# Side-chain changes in a minibinder against PilZ

A tryptophan on a β-strand marked this site on PilZ, a type 4 fimbrial biogenesis protein, with loops supplying much of the remaining surface. The binder was a helical protein of 79 residues. All structures and binding effects described here came from computation, not experiment.

Target sequence: MSEQNLAIQSGIVRLDIADRAELCAAYMPFITNGGLFVKQQYLTNAYYDMGADVFLLMHLVEQNERMPVAGKVVWVTPRNTGSPRPPGIGVQFAAQDNGATQQRLETLLAGMLENRRTSYTM

Starting binder: MSREEIINLLRELIELAEKILENPSKELVRKFKRVIKKILKGYGVDPGADPENEETVERYADRVLEHKAFAKLYLKKLQ

A model of the two together, with the target as the first chain:
Amino acid sequence: MSEQNLAIQSGIVRLDIADRAELCAAYMPFITNGGLFVKQQYLTNAYYDMGADVFLLMHLVEQNERMPVAGKVVWVTPRNTGSPRPPGIGVQFAAQDNGATQQRLETLLAGMLENRRTSYTM
Amino acid sequence: MSREEIINLLRELIELAEKILENPSKELVRKFKRVIKKILKGYGVDPGADPENEETVERYADRVLEHKAFAKLYLKKLQ
């Protein structure tokens, strides 16, 4: 028996991004289509493994903007790394929105990515 | 990709991470990036190209602890 394959069936992740500094820390510009690091606190006790499909419901709090985006887990930062960076997953945005999510986030972050001191991944 | 090939790549990643933590270099980071890309491909993901920059190399080296922990986690899963 096969299950229906929908982009949101693997997991729905809701997250609030409080401000542009948090967005800058979480954004993954080096990934094709762009990506976002999602801290473990937004995953509760769920486990997301490499290659899992996820659906992100991002709330950009300062902009009062909600951005639904399909993605795939392309990275996992485990707990207890010995580093100050938080555990979580890296999610690559899917191409279905023709880069709209990537473009919007890069517009909001214009000029910030080259000078950032803190990043959850790079 | 076979299970043994992934295991060998994960062990190589740990070795490279340790070398980078001791003495980072462009060449070590380039090699590290190639190994991590192979591992990710073995898990069915392709996040795309990473930037290569010498100042970014130093900041990237600062983040290899996460990659080392990743490799240890996934070695445990395969063993």

At the start, binder Ile36, His67 and Phe70 lay against that tryptophan, target Trp75. The binder's third helix made most of the contacts, including salt bridges from Asp62 and Glu66 to target Arg85. Each mutant was built on the working design, the best so far, and compared with it. Residues below belong to the binder unless assigned to the target.

## Pro47→Gln/Lys77→Asn

Pro47→Gln/Lys77→Asn gave much lower predicted affinity than the start. Loop residue Pro47 had shared a backbone hydrogen bond with target Thr32, and Lys77 on helix 3 had formed a salt bridge with target Asp49. Neutral asparagine could not preserve that charge pair, but no reliable pose emerged to explain the loss.

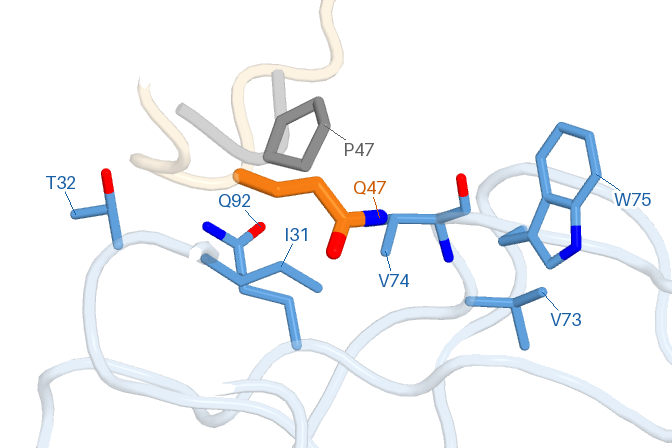
Pro47→Gln on the earlier pose near target Thr32 and Gln92, with the old side chain gray, the new orange and target residues blue. Dashes in these pictures mark polar contacts in a single prediction; a bond that most other predictions lack is treated as absent in the text.

## Asp62→Leu/Glu66→Phe

Predicted affinity was also far lower with Asp62→Leu/Glu66→Phe. The binder docked differently, with Leu62 making no lasting contact and Phe66 lying against target Glu106, Leu109, Ala110 and Leu113. Removing both acidic partners of target Arg85 probably unmoored helix 3.

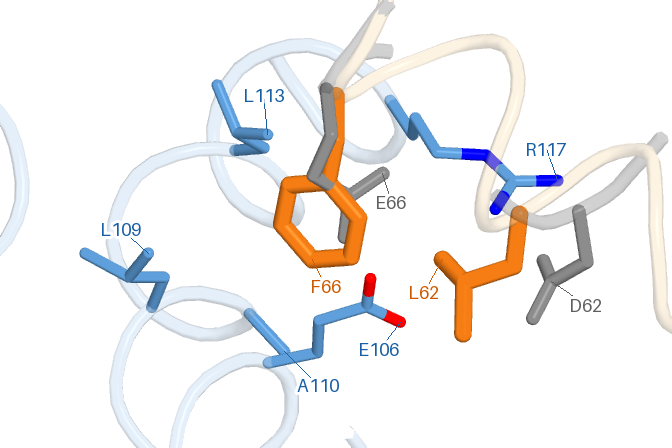
Glu66→Phe/Asp62→Leu near target Leu109 and Leu113, with the old binder overlaid on the new pose.

## Pro47→Leu/Gly48→Tyr/Tyr74→Gln

With Pro47→Leu/Gly48→Tyr/Tyr74→Gln, predicted affinity was much higher, and this mutant became the working design. In a shifted pose, Leu47 nestled against target Phe30 and Met122. Where Gly48 had only grazed target Thr32, Tyr48 covered target Phe30, Ile31 and Thr32 and made a backbone hydrogen bond with Phe30.

Gln74 gave up tyrosine's hydrogen bond to target Asp49 and most contact with target Met50, while Asp62 lost its bonds to target Arg85. Greater hydrophobic burial by the loop plausibly outweighed these losses, although no change was tested alone.

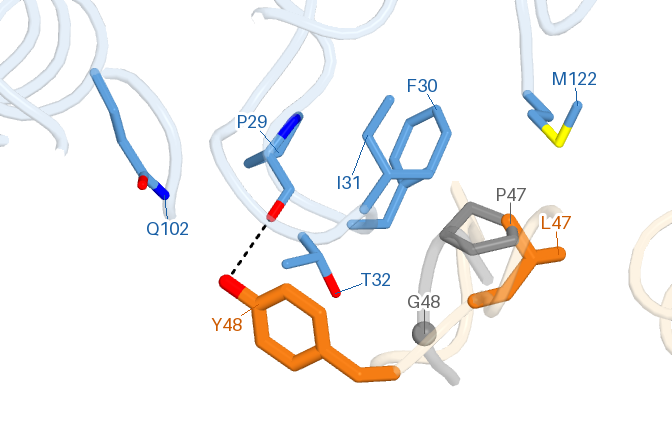
Gly48→Tyr/Pro47→Leu near target Phe30, Ile31 and Met122, with the old binder overlaid on the new pose.

## Tyr48→Trp/Ala69→Val

Tyr48→Trp/Ala69→Val lowered predicted affinity sharply. The pose shifted, and Trp48 rested on target Pro29 and Phe30 without the backbone hydrogen bond. On helix 3, Val69 kept alanine's contacts with target Pro78 and Thr81. Extra bulk at either position may have displaced the binder.

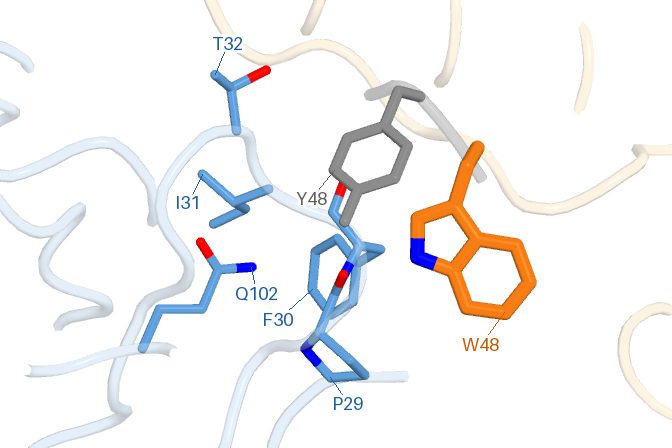
Tyr48→Trp beside target Pro29, Phe30 and Ile31.

## Asp46→Glu/Arg63→His/Leu65→Ala

The Asp46→Glu/Arg63→His/Leu65→Ala mutant had far lower predicted affinity. Arg63 had reached from helix 3 to hydrogen-bond with the backbone of target Ser119 and Thr121, whereas the shorter histidine engaged only target Arg85. Ala65 lost leucine's contact with target Gly82, and position 46 stayed peripheral. Reduced reach along the helix was a likely cause.

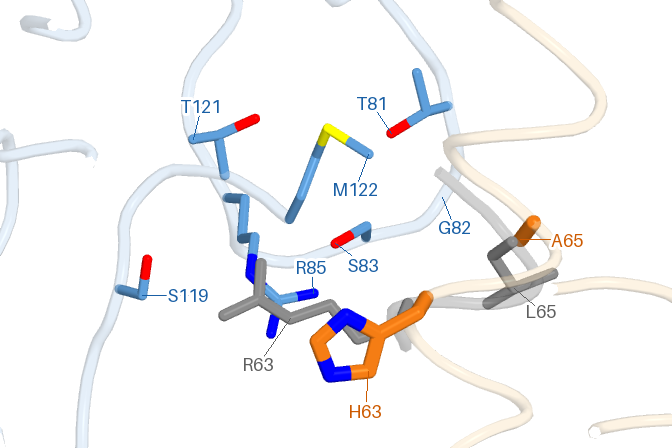
Arg63→His/Leu65→Ala with target Gly82, Arg85, Ser119 and Thr121.

## Ile36→Val/Val45→Ile/Leu47→Arg

Predicted affinity fell steeply with Ile36→Val/Val45→Ile/Leu47→Arg. Val36 on helix 2 no longer reached target Trp75, though Ile45 still met target Val74. Arg47 left the hydrophobic patch of target Phe30 and Met122, which probably suited a charge poorly. The pose shifted, and Tyr48 lost its backbone hydrogen bond.

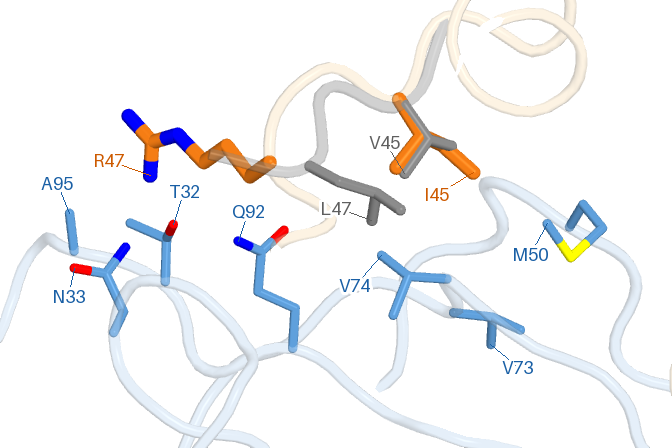
Leu47→Arg/Val45→Ile near target Val74 and Gln92, with the old binder overlaid on the new pose.

## Tyr48→His/Asp62→Met/Leu65→His

Tyr48→His/Asp62→Met/Leu65→His left predicted affinity much lower. The smaller, more polar His48 retained the backbone bond to target Phe30 but lost tyrosine's packing. Met62 and His65 only skimmed the target loop where their predecessors had rested on Gly82, Ser83 and Pro84. The backbone bond apparently could not compensate for thinner packing.

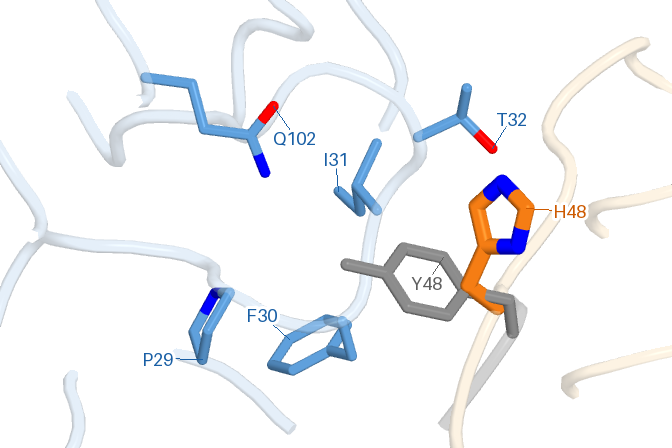
Tyr48→His beside target Phe30, Ile31 and Thr32.

## Asn53→Thr/Asp62→Ile

For Asn53→Thr/Asp62→Ile, predicted affinity was far lower. Loop residue Asn53 had scarcely met target Arg116, while Asp62 had rested on target Ser83 and Pro84. The mutant could not be placed with confidence, leaving the cause unresolved.

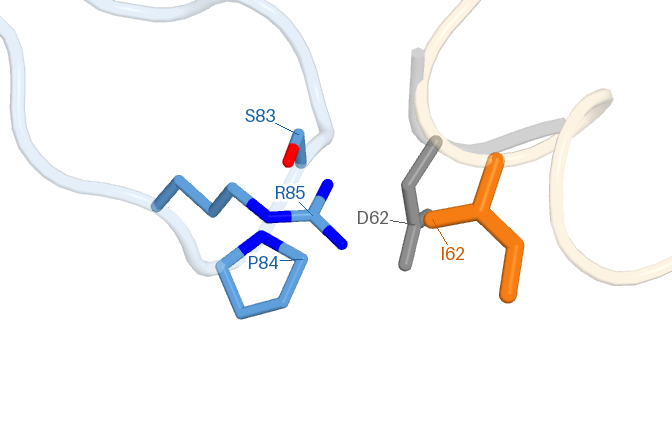
Asp62→Ile on the earlier pose, beside target Ser83, Pro84 and Arg85.

## Leu47→Tyr/Arg63→Tyr/Gln74→Ile

Leu47→Tyr/Arg63→Tyr/Gln74→Ile brought a large drop in predicted affinity and no dependable pose. Leu47 had fitted against target Phe30 and Met122, and Arg63 had bonded to the backbone of target Ser119 and Thr121, while Gln74 made little contact. Rigid tyrosine rings may have suited neither of the first two roles.

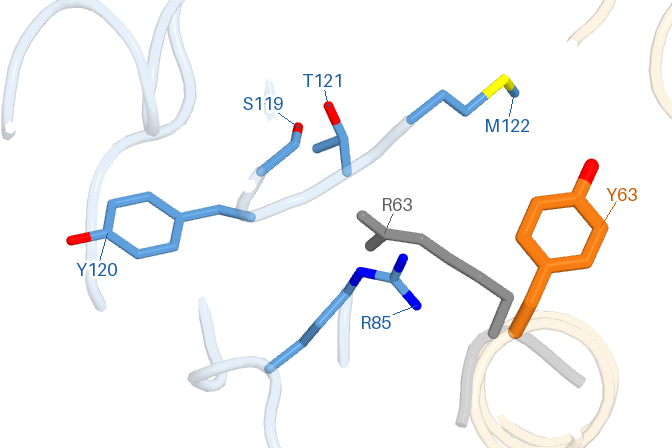
Arg63→Tyr with target Arg85, Ser119 and Thr121.

## Glu55→Arg/Phe70→Leu

Much lower predicted affinity followed Glu55→Arg/Phe70→Leu, both on helix 3. Arg55 lost a faint contact with target Arg117, whose charge it now shared. Leu70 still touched target Met50, Trp75 and Val76, but the pose shifted, and Ile36 and Leu40 left that tryptophan. The phenyl ring may have helped seat the helices.

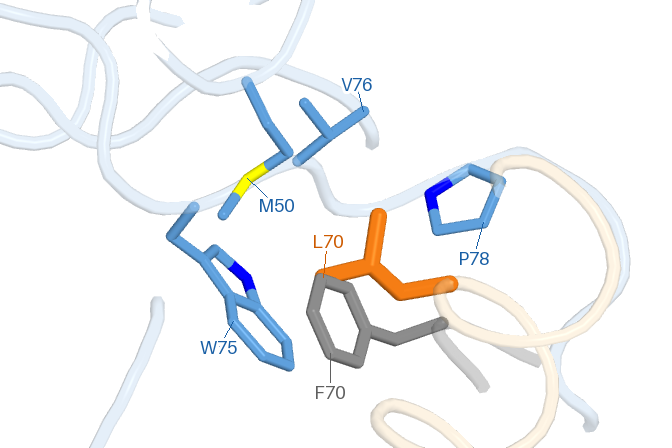
Phe70→Leu among target Met50, Trp75 and Val76.

## Pro51→Phe/Ala69→Trp

Pro51→Phe/Ala69→Trp greatly lowered predicted affinity. Loop residue Phe51 kept proline's contacts with target Phe30 and Met122, and Trp69 stayed on target Pro78 and Thr81, adding a hydrogen bond to the latter's backbone. However, Arg63 lost its bonds to target Ser119 and Thr121, suggesting that the large rings were accommodated at a cost elsewhere.

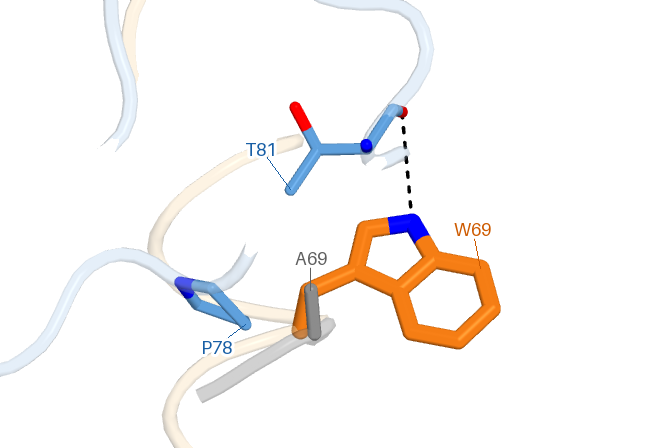
Ala69→Trp beside target Pro78 and Thr81.

## Lys33→Ile/Tyr48→Leu

Predicted affinity was higher with Lys33→Ile/Tyr48→Leu, and both changes entered the working design. Position 33 on helix 2 made no stable target contact before or after. Leu48 kept the backbone bond and packing with target Phe30 but covered less than tyrosine had.

Elsewhere, Val45 gained target Ile31, and Arg59 and Tyr60 engaged target Met122, while Ile36 and Leu40 left target Trp75. The benefit may have come from this redistribution, but could not be assigned to either change.

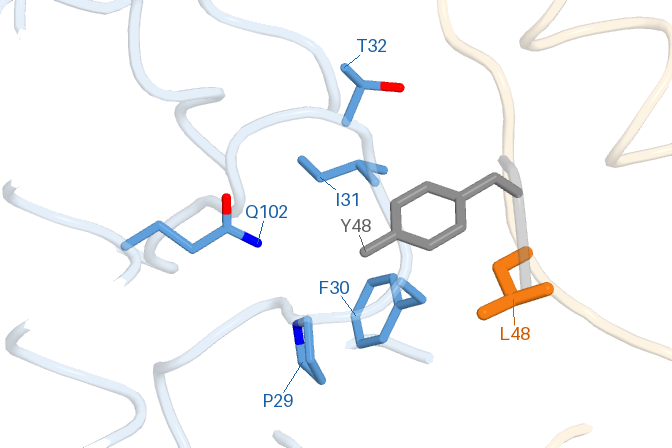
Tyr48→Leu beside target Phe30, Ile31 and Thr32.

## Leu48→Met/Phe70→Ile

Against the new working design, Leu48→Met/Phe70→Ile had far lower predicted affinity and no trustworthy pose. Leu48 had held target Phe30, and Phe70 had spanned target Met50, Trp75 and Val76. Flexible methionine or β-branched isoleucine may have fitted badly despite remaining hydrophobic.

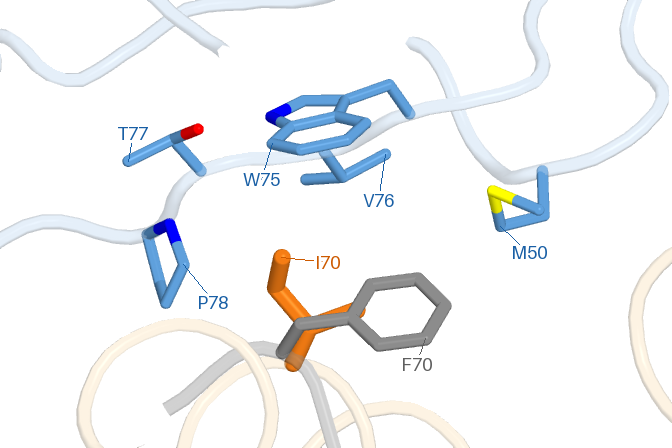
Phe70→Ile among target Met50, Trp75 and Val76.

## Tyr43→Arg/Glu66→Tyr

Tyr43→Arg/Glu66→Tyr sent predicted affinity much lower, and the pose was uncertain. Tyr43 on helix 2 had leaned on target Met50, while Glu66 had bonded to target Ser83 and Arg85. Adding charge at a hydrophobic contact and removing it from a salt bridge could both have hurt.

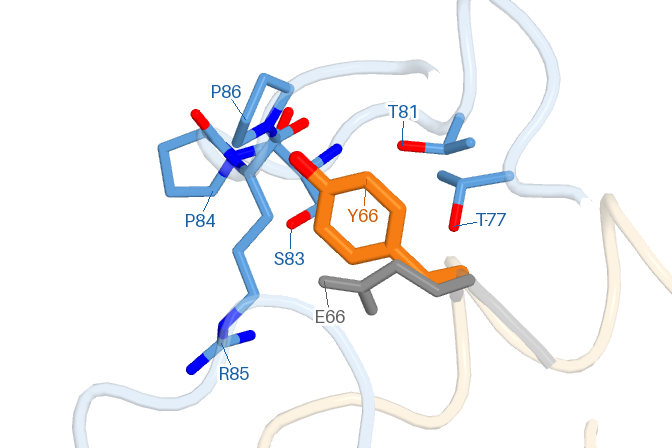
Glu66→Tyr on the earlier pose, near target Thr77, Ser83 and Arg85.

## Asp46→Thr/Leu48→Phe/Gln74→Met

Predicted affinity was essentially unchanged by Asp46→Thr/Leu48→Phe/Gln74→Met, so the working design stood. Thr46 gained a backbone hydrogen bond with target Thr32. Phe48 kept the bond to target Phe30 and spread onto target Ile31 and Thr32, and Met74 settled against target Met50. The contacts did not explain why these additions brought no gain.

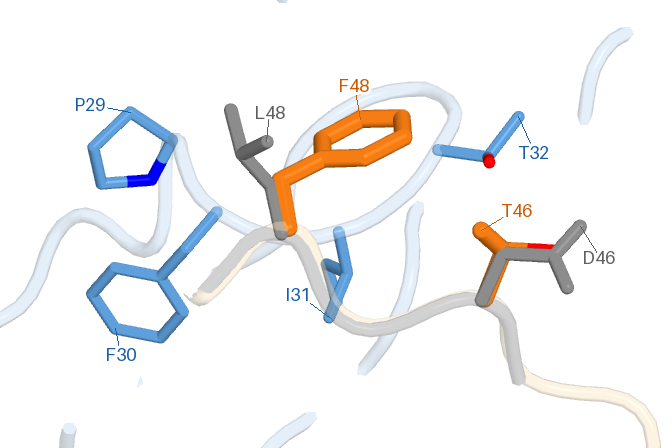
Leu48→Phe/Asp46→Thr beside target Phe30, Ile31 and Thr32.

## Val45→Met/Leu47→Ile

Val45→Met/Leu47→Ile held predicted affinity about level and was not carried forward. Met45 kept valine's contacts with target Ile31 and Val74. Ile47 stayed on target Phe30 and exchanged target Met122 for Ile31. These loop positions seemed to tolerate different aliphatic shapes.

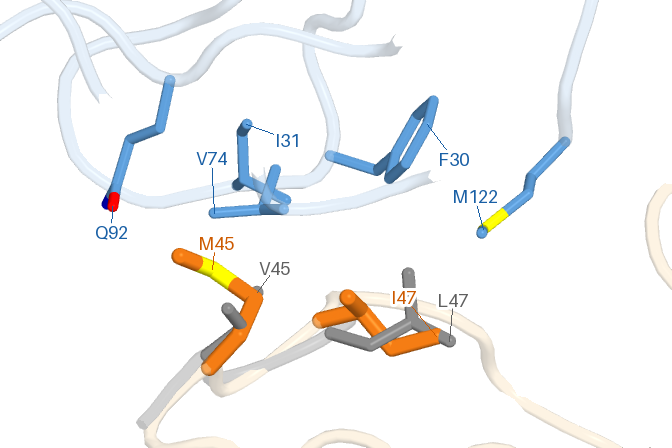
Leu47→Ile/Val45→Met with target Phe30, Ile31, Val74 and Met122.

## Arg59→Thr/Glu66→Arg

With Arg59→Thr/Glu66→Arg, predicted affinity was lower. Thr59 on helix 3 lost arginine's contacts with target Arg116 and Met122. Arg66 reached the backbone of target Met122, but replaced the salt bridge to target Arg85 with a close pairing of like charges. Both the lost contacts and repulsion may have contributed.

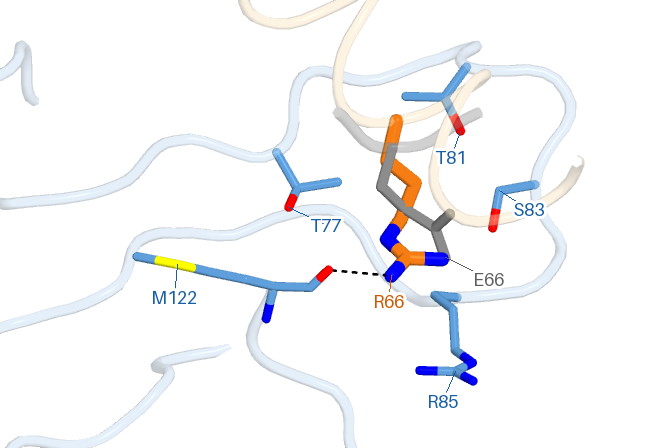
Glu66→Arg with target Ser83, Arg85 and Met122.

## The resulting design and the target's preferences

The best design carried Lys33→Ile/Pro47→Leu/Gly48→Leu/Tyr74→Gln. It had a confidently modelled interface and much higher predicted affinity than the start.

Final binder: MSREEIINLLRELIELAEKILENPSKELVRKFIRVIKKILKGYGVDLLADPENEETVERYADRVLEHKAFAKLQLKKLQ

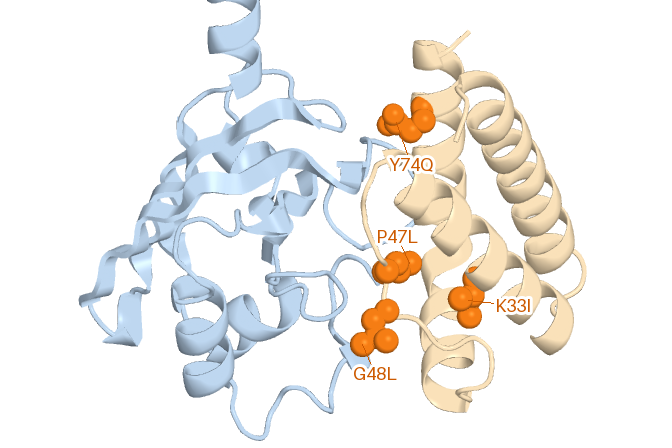
The final complex, with the target pale blue, the binder pale orange and side chains that differ from the start as orange spheres.

Because every mutant combined changes, the preferences at single positions remained inferences. In the loop, the predictions favored aliphatic side chains at 45 and 47, against target Phe30, Ile31, Val74 and Met122. At 48 they favored leucine, with phenylalanine a plausible alternative, providing both packing and a backbone bond to target Phe30.

On helix 3, they favored Phe70 against target Trp75 and Met50, with Tyr43 from helix 2 also covering that methionine. They also favored acidic Asp62 and Glu66 beside target Arg85, a long Arg63 reaching the backbone of target Ser119 and Thr121, leucine at 65 and a small alanine at 69. They argued against hydrophobic replacements for the two acids, positive charge at 43, 47 or 66, tryptophan or histidine at 48, extra bulk at 69, and loss of the aromatic ring at 70.